Researcher: The binder covers the edge of a β-sheet on the target, along with a hairpin loop and a neighbouring acidic helix. The target is a 3'-aminoglycoside phosphotransferase-like protein from Streptococcus massiliensis.

Target sequence: MDNVRELEEEAKLTRYFFKKGIAVEVMEYVSEDKDYLLTRAADGETALTYLDKPEKLCQILAETLNYLHSLDRNEFALPNRLEHYLSNVVKNYQAGVFYEKALLPRFGIANREEAFKIVQANQGNLKAETLIHGDFCLPNIILKNHQFSCFLDLGLAGVSDKHIDLFGVIWSLHYNLATDNIRTIFLIYTGERILMKACYK

Starting minibinder: EEEFILKIKVRDPGDDDDDDDELERELDRELRRFLKLPGLTLKVEDPGARVYRDRNDPDDFERRRRRRNRRTFRVTRDDLR

Computed backbone of the complex, before any changes:
Amino acid sequence: MDNVRELEEEAKLTRYFFKKGIAVEVMEYVSEDKDYLLTRAADGETALTYLDKPEKLCQILAETLNYLHSLDRNEFALPNRLEHYLSNVVKNYQAGVFYEKALLPRFGIANREEAFKIVQANQGNLKAETLIHGDFCLPNIILKNHQFSCFLDLGLAGVSDKHIDLFGVIWSLHYNLATDNIRTIFLIYTGERILMKACYK
Amino acid sequence: EEEFILKIKVRDPGDDDDDDDELERELDRELRRFLKLPGLTLKVEDPGARVYRDRNDPDDFERRRRRRNRRTFRVTRDDLR
């Protein structure tokens, strides 16, 4: 089912993050025959423009991730994204939707059945305790002068387990850089343990 | 000069893949309508660009499906210079 209020949710979450100084200003949201969301343009360039300095990029992304996840999340309006994430994993597995290229051989996961079993075995360890971006990938992170500027595409943000964003950025680094060394460097900078990779989109 | 990002989403564009050109025309019509709303003096700075809509993840089926229902435009305020 399509989210018919996708831009309304994005506007609300963008305003929330704007008050925290890490998103752009929402100028207007209008819902008529179509949905319209007008924001200021971000100051800077996406993290994709920093691929020529991958170690520095990883340091910045890890610091940004840790900063986001340290923010106060005591707001009643924030959606619970962990239930949504886990529901999508189940739906995609049951529908046979699987992108083998998203599997990371370094973690020893050979097929979608093995990936799904890992998710099932570990889902009880995930906790909805952290403010997350929900789509923490290179195109959605704006940098300026080698420093974090702001986030884009905040429509999936809310409260979830911090590993959701960790998995997103690891996938994005793998997709754009095609090397395992950079992901290892990123993990060292975050200080986070990695759950075994689960099949997710 | 101030720059803005305008996102437009249709609610139910249909399921037929042959309708991609019709969706594009509908979104272009809605862009033009939005730019003419009273109290707004905006113009598309680069009308041919889909700002960060590139194909960096063609294998993300759910993300591709959501993006087919929307377009993103970079717009600027219409100045009298």

How do they fit together?

Modeller: The structures and all effects on binding are computational judgements, not measurements. The binder's first strand pairs with the target's sheet through backbone hydrogen bonds from Asp35 to Ala41, while its first helix lies over the target's Lys34 and Tyr36. This design is our initial reference.

Researcher: The first trial changes the binder's Glu3 to Arg, Phe4 to Leu and Lys7 to Asp. What happens?

Modeller: Predicted affinity decreases sharply, and the binder has no reliable placement. In the reference, Glu3 pairs with the target's Ala41, Phe4 covers its Met27 and Leu38 through Arg40, and Lys7 forms a salt bridge with its Glu10. Aspartate facing that glutamate would plausibly be repelled, although any of these substitutions could contribute.

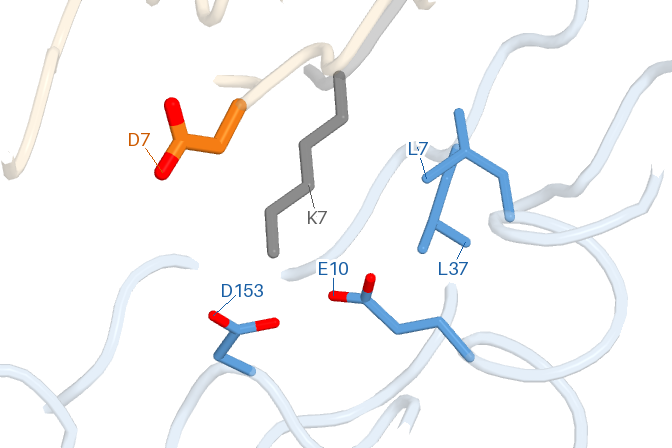
Lys7 to Asp, overlaid on the earlier pose near the target's Leu7, Glu10, Leu37 and Asp153, with the old side chain gray, the new one orange and target residues blue. These views use one predicted model apiece and draw its polar contacts as dashes; only those that persist from model to model count as bonds in the text.

Researcher: What about Ile5 to Ser, Glu62 to Val and Arg66 to Leu?

Modeller: The combination is predicted to be very harmful, leaving no dependable pose. Ile5 pairs with the target's Thr39 and rests against its Ala41, whereas Glu62 and Arg66, in the binder's second helix, make little or no contact. Serine is small and a poorer strand former, so I suspect position 5.

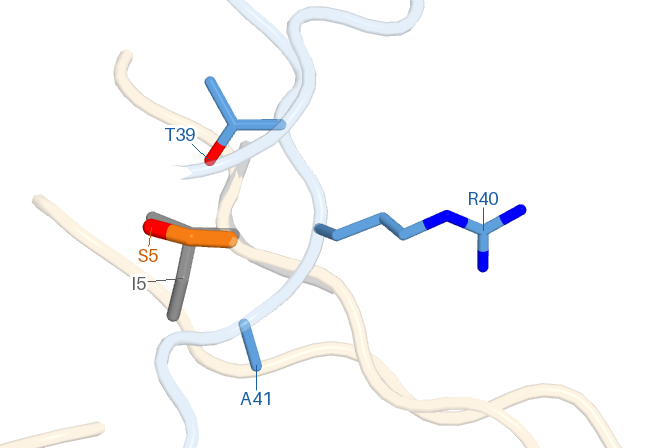
Ile5 to Ser beside the target's Thr39, Arg40 and Ala41.

Researcher: And Arg11 to Lys, Arg50 to Glu and Asp59 to Ser?

Modeller: The modelled interface deteriorates. Arg11, in the loop after the binder's first strand, hydrogen-bonds to the target's Ser31 and Glu32 backbone and forms a salt bridge with Asp35. In this shifted pose, lysine only grazes the target's Val4. Positions 50 and 59 have no lasting contacts either way, but could influence the fold.

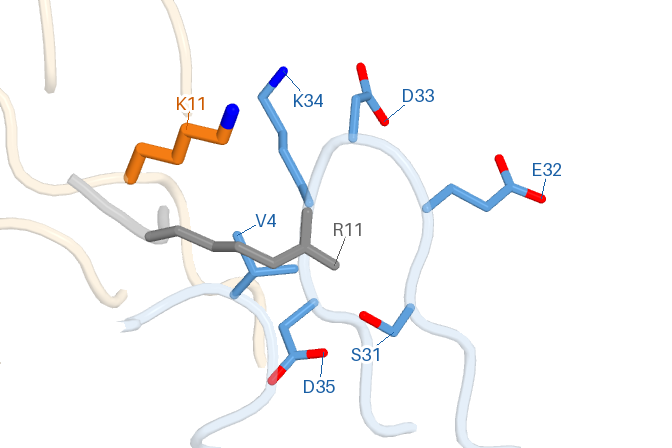
Arg11 to Lys with the target's Val4 and Ser31 through Asp35.

Researcher: How do Lys7 to Tyr, Asn56 to Val and Pro58 to Leu fare?

Modeller: They are expected to reduce affinity, and the binder's position becomes uncertain. Asn56 and Pro58 have little to do with the target in the reference. Tyrosine cannot reproduce Lys7's salt bridge to the target's Glu10, so this trial and the first suggest that positive charge matters there.

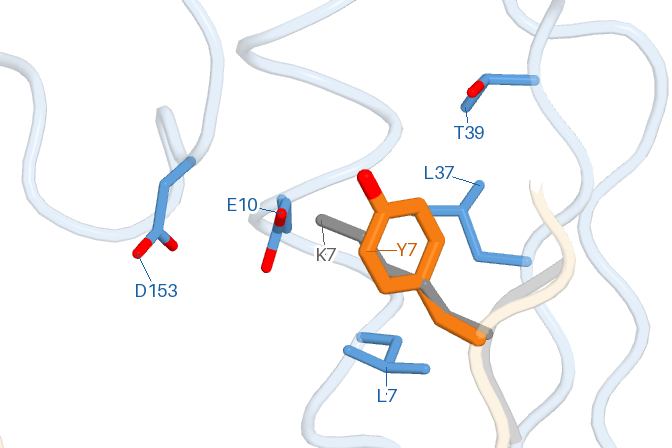
Lys7 to Tyr near the target's Leu7, Glu10, Leu37 and Asp153.

Researcher: Suppose Phe4 to Leu is paired with Arg11 to Lys?

Modeller: Predicted affinity decreases. The smaller leucine keeps the target's Leu38 and Arg40 but loses Met27 and Thr39, and Lys11 finds no steady partner. The binder shifts so that its Arg67 meets the target's Asp135 and Asp153, which apparently does not compensate.

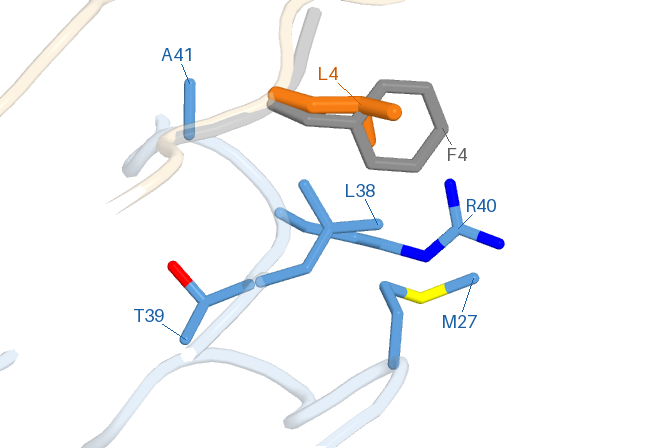
Phe4 to Leu beside the target's Met27 and Leu38 through Ala41.

Researcher: What comes of Arg11 to Lys, Pro13 to Glu and Glu30 to Asp?

Modeller: The modelled interface improves, and this becomes the reference. Here Lys11 keeps the hydrogen bonds to the target's Ser31 and Glu32 and lies against Asp33, while Glu13 makes no steady contact. Asp30, in the binder's first helix, keeps its hydrogen bond to the target's Tyr36 and gains a salt bridge with Lys34, despite approaching the like-charged Asp33. That helix also picks up the target's Glu28 and Val30, though its Arg33 loses its contacts. Whether lysine suits position 11 seems to depend on the accompanying substitutions.

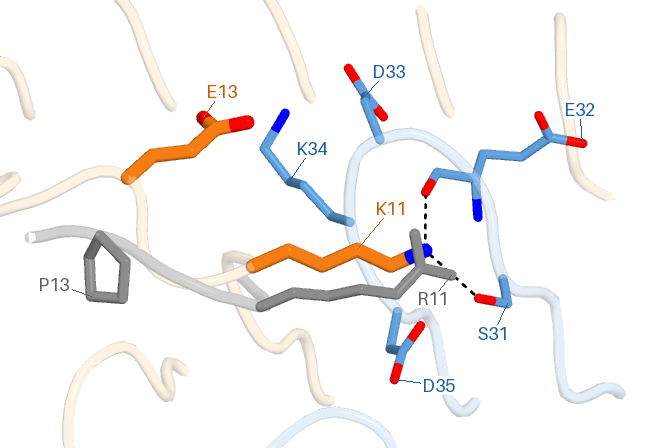
Arg11 to Lys and Pro13 to Glu by the target's Ser31 through Asp35.

Researcher: From that reference, what do Lys9 to Gln and Asn56 to Pro do?

Modeller: They are predicted to be harmful. Gln9 preserves the strand pairing with the target's Asp35 and the contact with Leu7, but loses Lys9's salt bridge to Glu6 and its contact with Asn3. Pro56 newly meets the target's Trp171 and Tyr175, while the binder's first helix gives up Glu28, Val30 and Glu32.

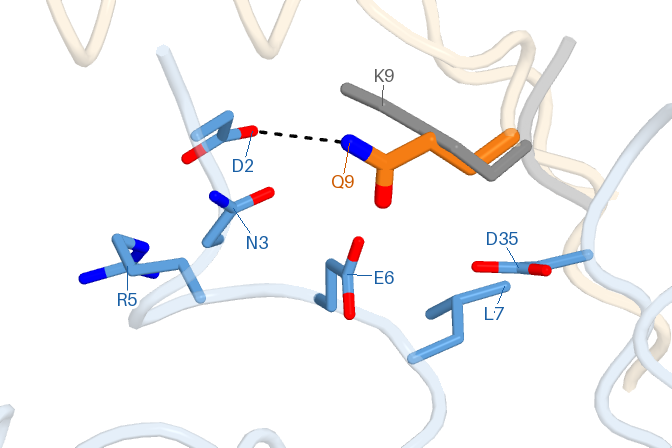
Lys9 to Gln near the target's Asn3, Glu6, Leu7 and Asp35.

Researcher: And Lys9 to Gln with Asp12 to Ser?

Modeller: This pair is expected to reduce affinity too. The salt bridge to the target's Glu6 disappears again, and neither loop residue at position 12 holds the target. With the pose essentially unchanged, the lost charge is the likelier cause.

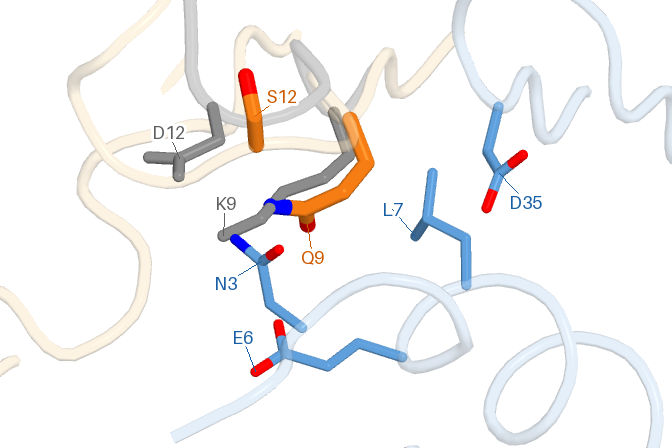
Lys9 to Gln and Asp12 to Ser, with the target's Asn3, Glu6, Leu7 and Asp35.

Researcher: What if Lys9 to Gln comes with Lys36 to Arg?

Modeller: The modelled interface deteriorates. Gln9 lacks the same salt bridge. In the binder's first helix, Lys36 lies against the target's Glu28 and forms a backbone hydrogen bond with it, whereas arginine only brushes it. Either loss could matter.

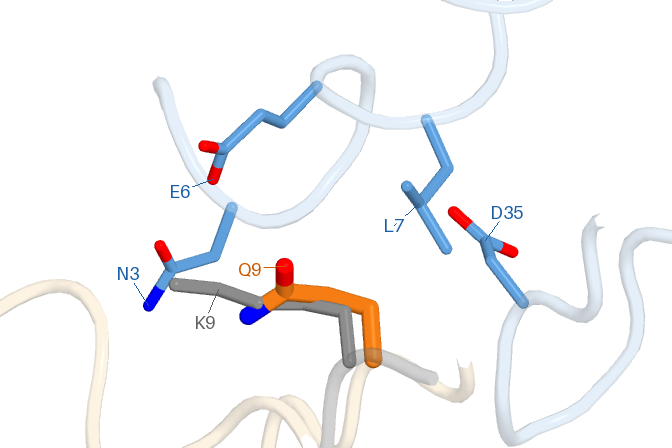
Lys9 to Gln among the target's Asn3, Glu6, Leu7 and Asp35.

Researcher: How about Lys9 to Gln, Val51 to Arg and Asn56 to Pro?

Modeller: Predicted affinity decreases. Loop positions 51 and 56 make no lasting contact before or after, and Gln9 again forgoes the charge pairing with the target's Glu6. Glutamine never appears alone, but its showing with different partners suggests that this acidic helix prefers lysine.

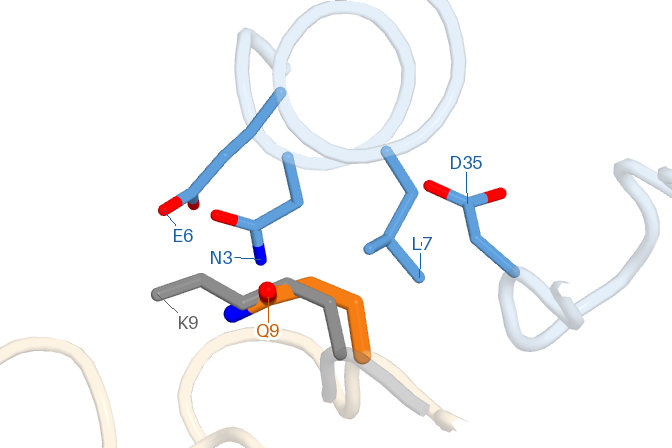
Lys9 to Gln facing the target's Asn3, Glu6, Leu7 and Asp35.

Researcher: What follows from Glu2 to Lys, Ile5 to Asn and Glu26 to Val?

Modeller: They are expected to reduce affinity greatly, and no trustworthy pose emerges. In the reference, Glu2 forms a salt bridge with the target's Arg40, and Glu26 with its Lys34. The substitutions reverse one charge, remove the other, and put a polar, poor strand former where isoleucine meets the target's Ala41. Each is a plausible cause.

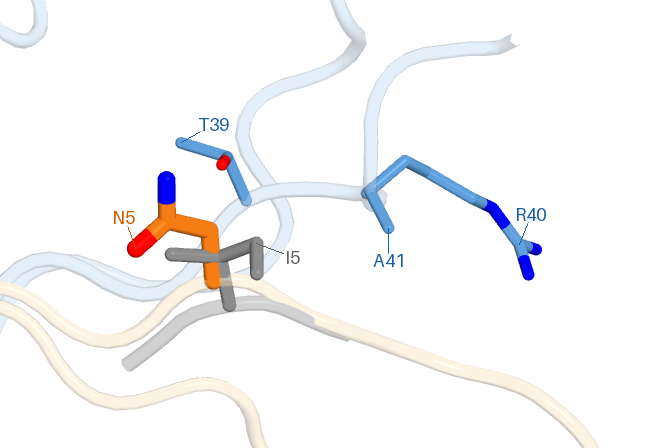
Ile5 to Asn beside the target's Thr39, Arg40 and Ala41.

Researcher: And Pro38 to Arg with Arg63 to Trp?

Modeller: This is predicted to be helpful, so it becomes the reference. Neither old residue has a steady contact in the preceding pose. Arg38, at the end of the binder's first helix, gains a salt bridge with the target's Glu28, while Trp63 just skims its Gly134, Asp135 and Leu156. As the binder shifts, its Ile8 and Leu40 reach the target's Lys34 and Leu38 respectively, and its Asp30 leaves both Tyr36 and the unfavourable neighbour Asp33. The new salt bridge is an appealing explanation, but the substitutions are not separated.

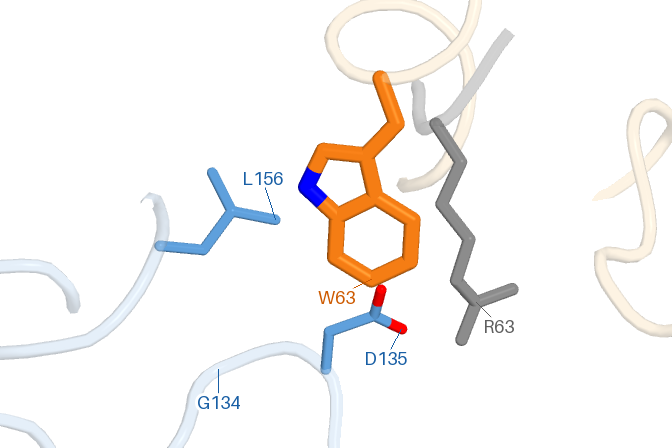
Arg63 to Trp near the target's Gly134, Asp135 and Leu156.

Researcher: What about Asp54 to Leu, Asn56 to Pro and Glu62 to Gln?

Modeller: They are predicted to be harmless but bring no clear gain, so the reference stays. Leu54 adds hydrophobic contact with the target's Pro139 and Tyr175, Pro56 has no steady partner, and Gln62 loses a faint contact with the target's Asn88. The contacts do not explain why the added packing earns nothing.

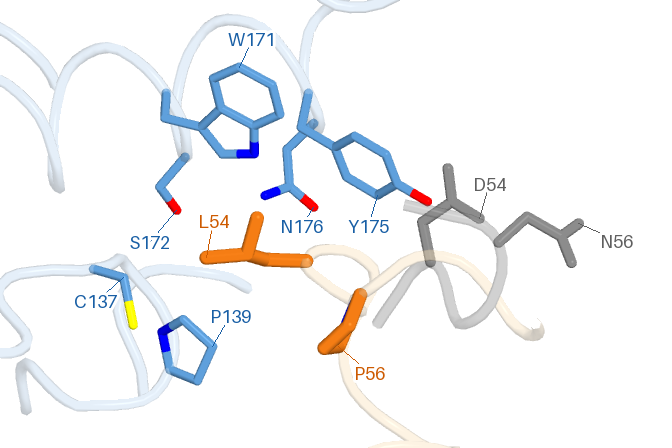
Asp54 to Leu and Asn56 to Pro, with the old binder overlaid on the new pose near the target's Pro139, Trp171 and Tyr175.

Researcher: And Phe4 to Leu with Tyr52 to Leu?

Modeller: Predicted affinity is about unchanged, and neither is kept. Leu4 loses the target's Met27 but retains Leu38, Thr39 and Arg40, while Leu52 gives up tyrosine's contact with the target's Pro139. In this setting, neither aromatic ring appears essential.

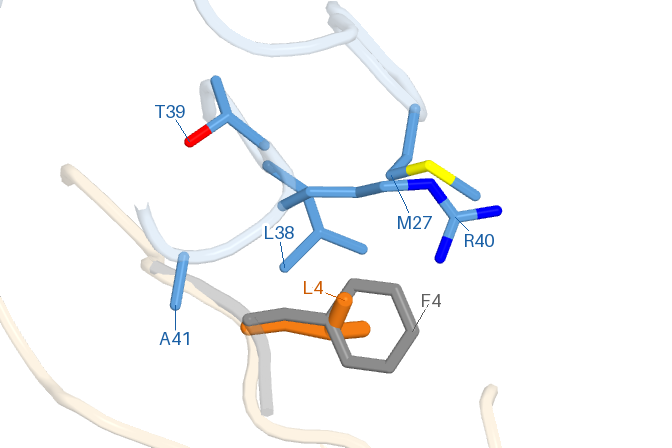
Phe4 to Leu with the target's Met27 and Leu38 through Ala41.

Researcher: What do Glu62 to Gln and Asn69 to Arg change?

Modeller: The modelled interface holds about level, so the reference stands. Gln62 drops the marginal contact with the target's Asn88, and loop position 69 engages the target with neither side chain. Both seem peripheral.

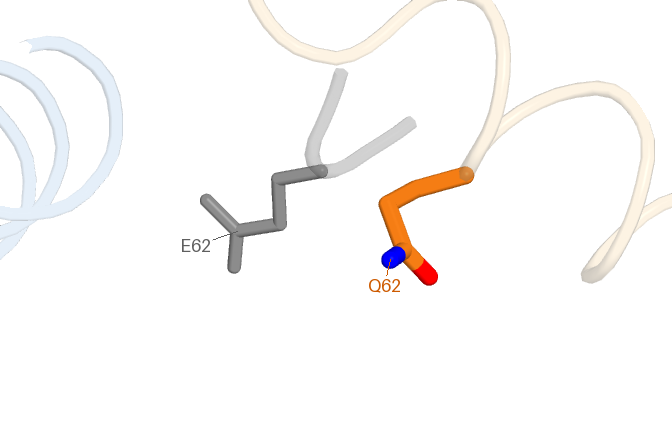
Glu62 to Gln, with the old binder overlaid on the new pose and no target residue close enough to draw.

Researcher: Which design comes out best overall?

Modeller: The one carrying Arg11 to Lys, Pro13 to Glu, Glu30 to Asp, Pro38 to Arg and Arg63 to Trp. Its interface is confidently modelled, and its predicted binding is far better than the starting design's.

Final sequence: EEEFILKIKVKDEGDDDDDDDELERELDRDLRRFLKLRGLTLKVEDPGARVYRDRNDPDDFEWRRRRRNRRTFRVTRDDLR

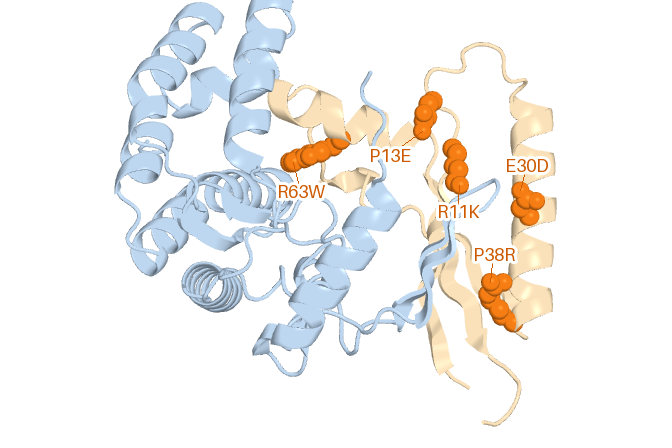
The final complex, with the target pale blue, the binder pale orange and the side chains that differ from the start as orange spheres.

Researcher: So what does this target want from a binder?

Modeller: The predictions favor a strand paired along the target's Asp35 to Ala41, with a hydrophobic residue at binder position 4, where leucine can suffice, and isoleucine at 5. They favor lysines at 7 and 9 facing the helix that carries the target's Glu6 and Glu10, and a basic residue at 11 that reaches its Ser31 to Asp35 hairpin.

Around that strand, the favored design matches charges: the binder's Glu2 meets the target's Arg40, its Glu26 and Asp30 meet Lys34, and its Arg38 meets Glu28. The predictions argue against small polar residues at 5, removing positive charge at 7 or 9, and expecting much from peripheral positions such as 62 and 69. Because the substitutions come in groups, each of these preferences remains an inference.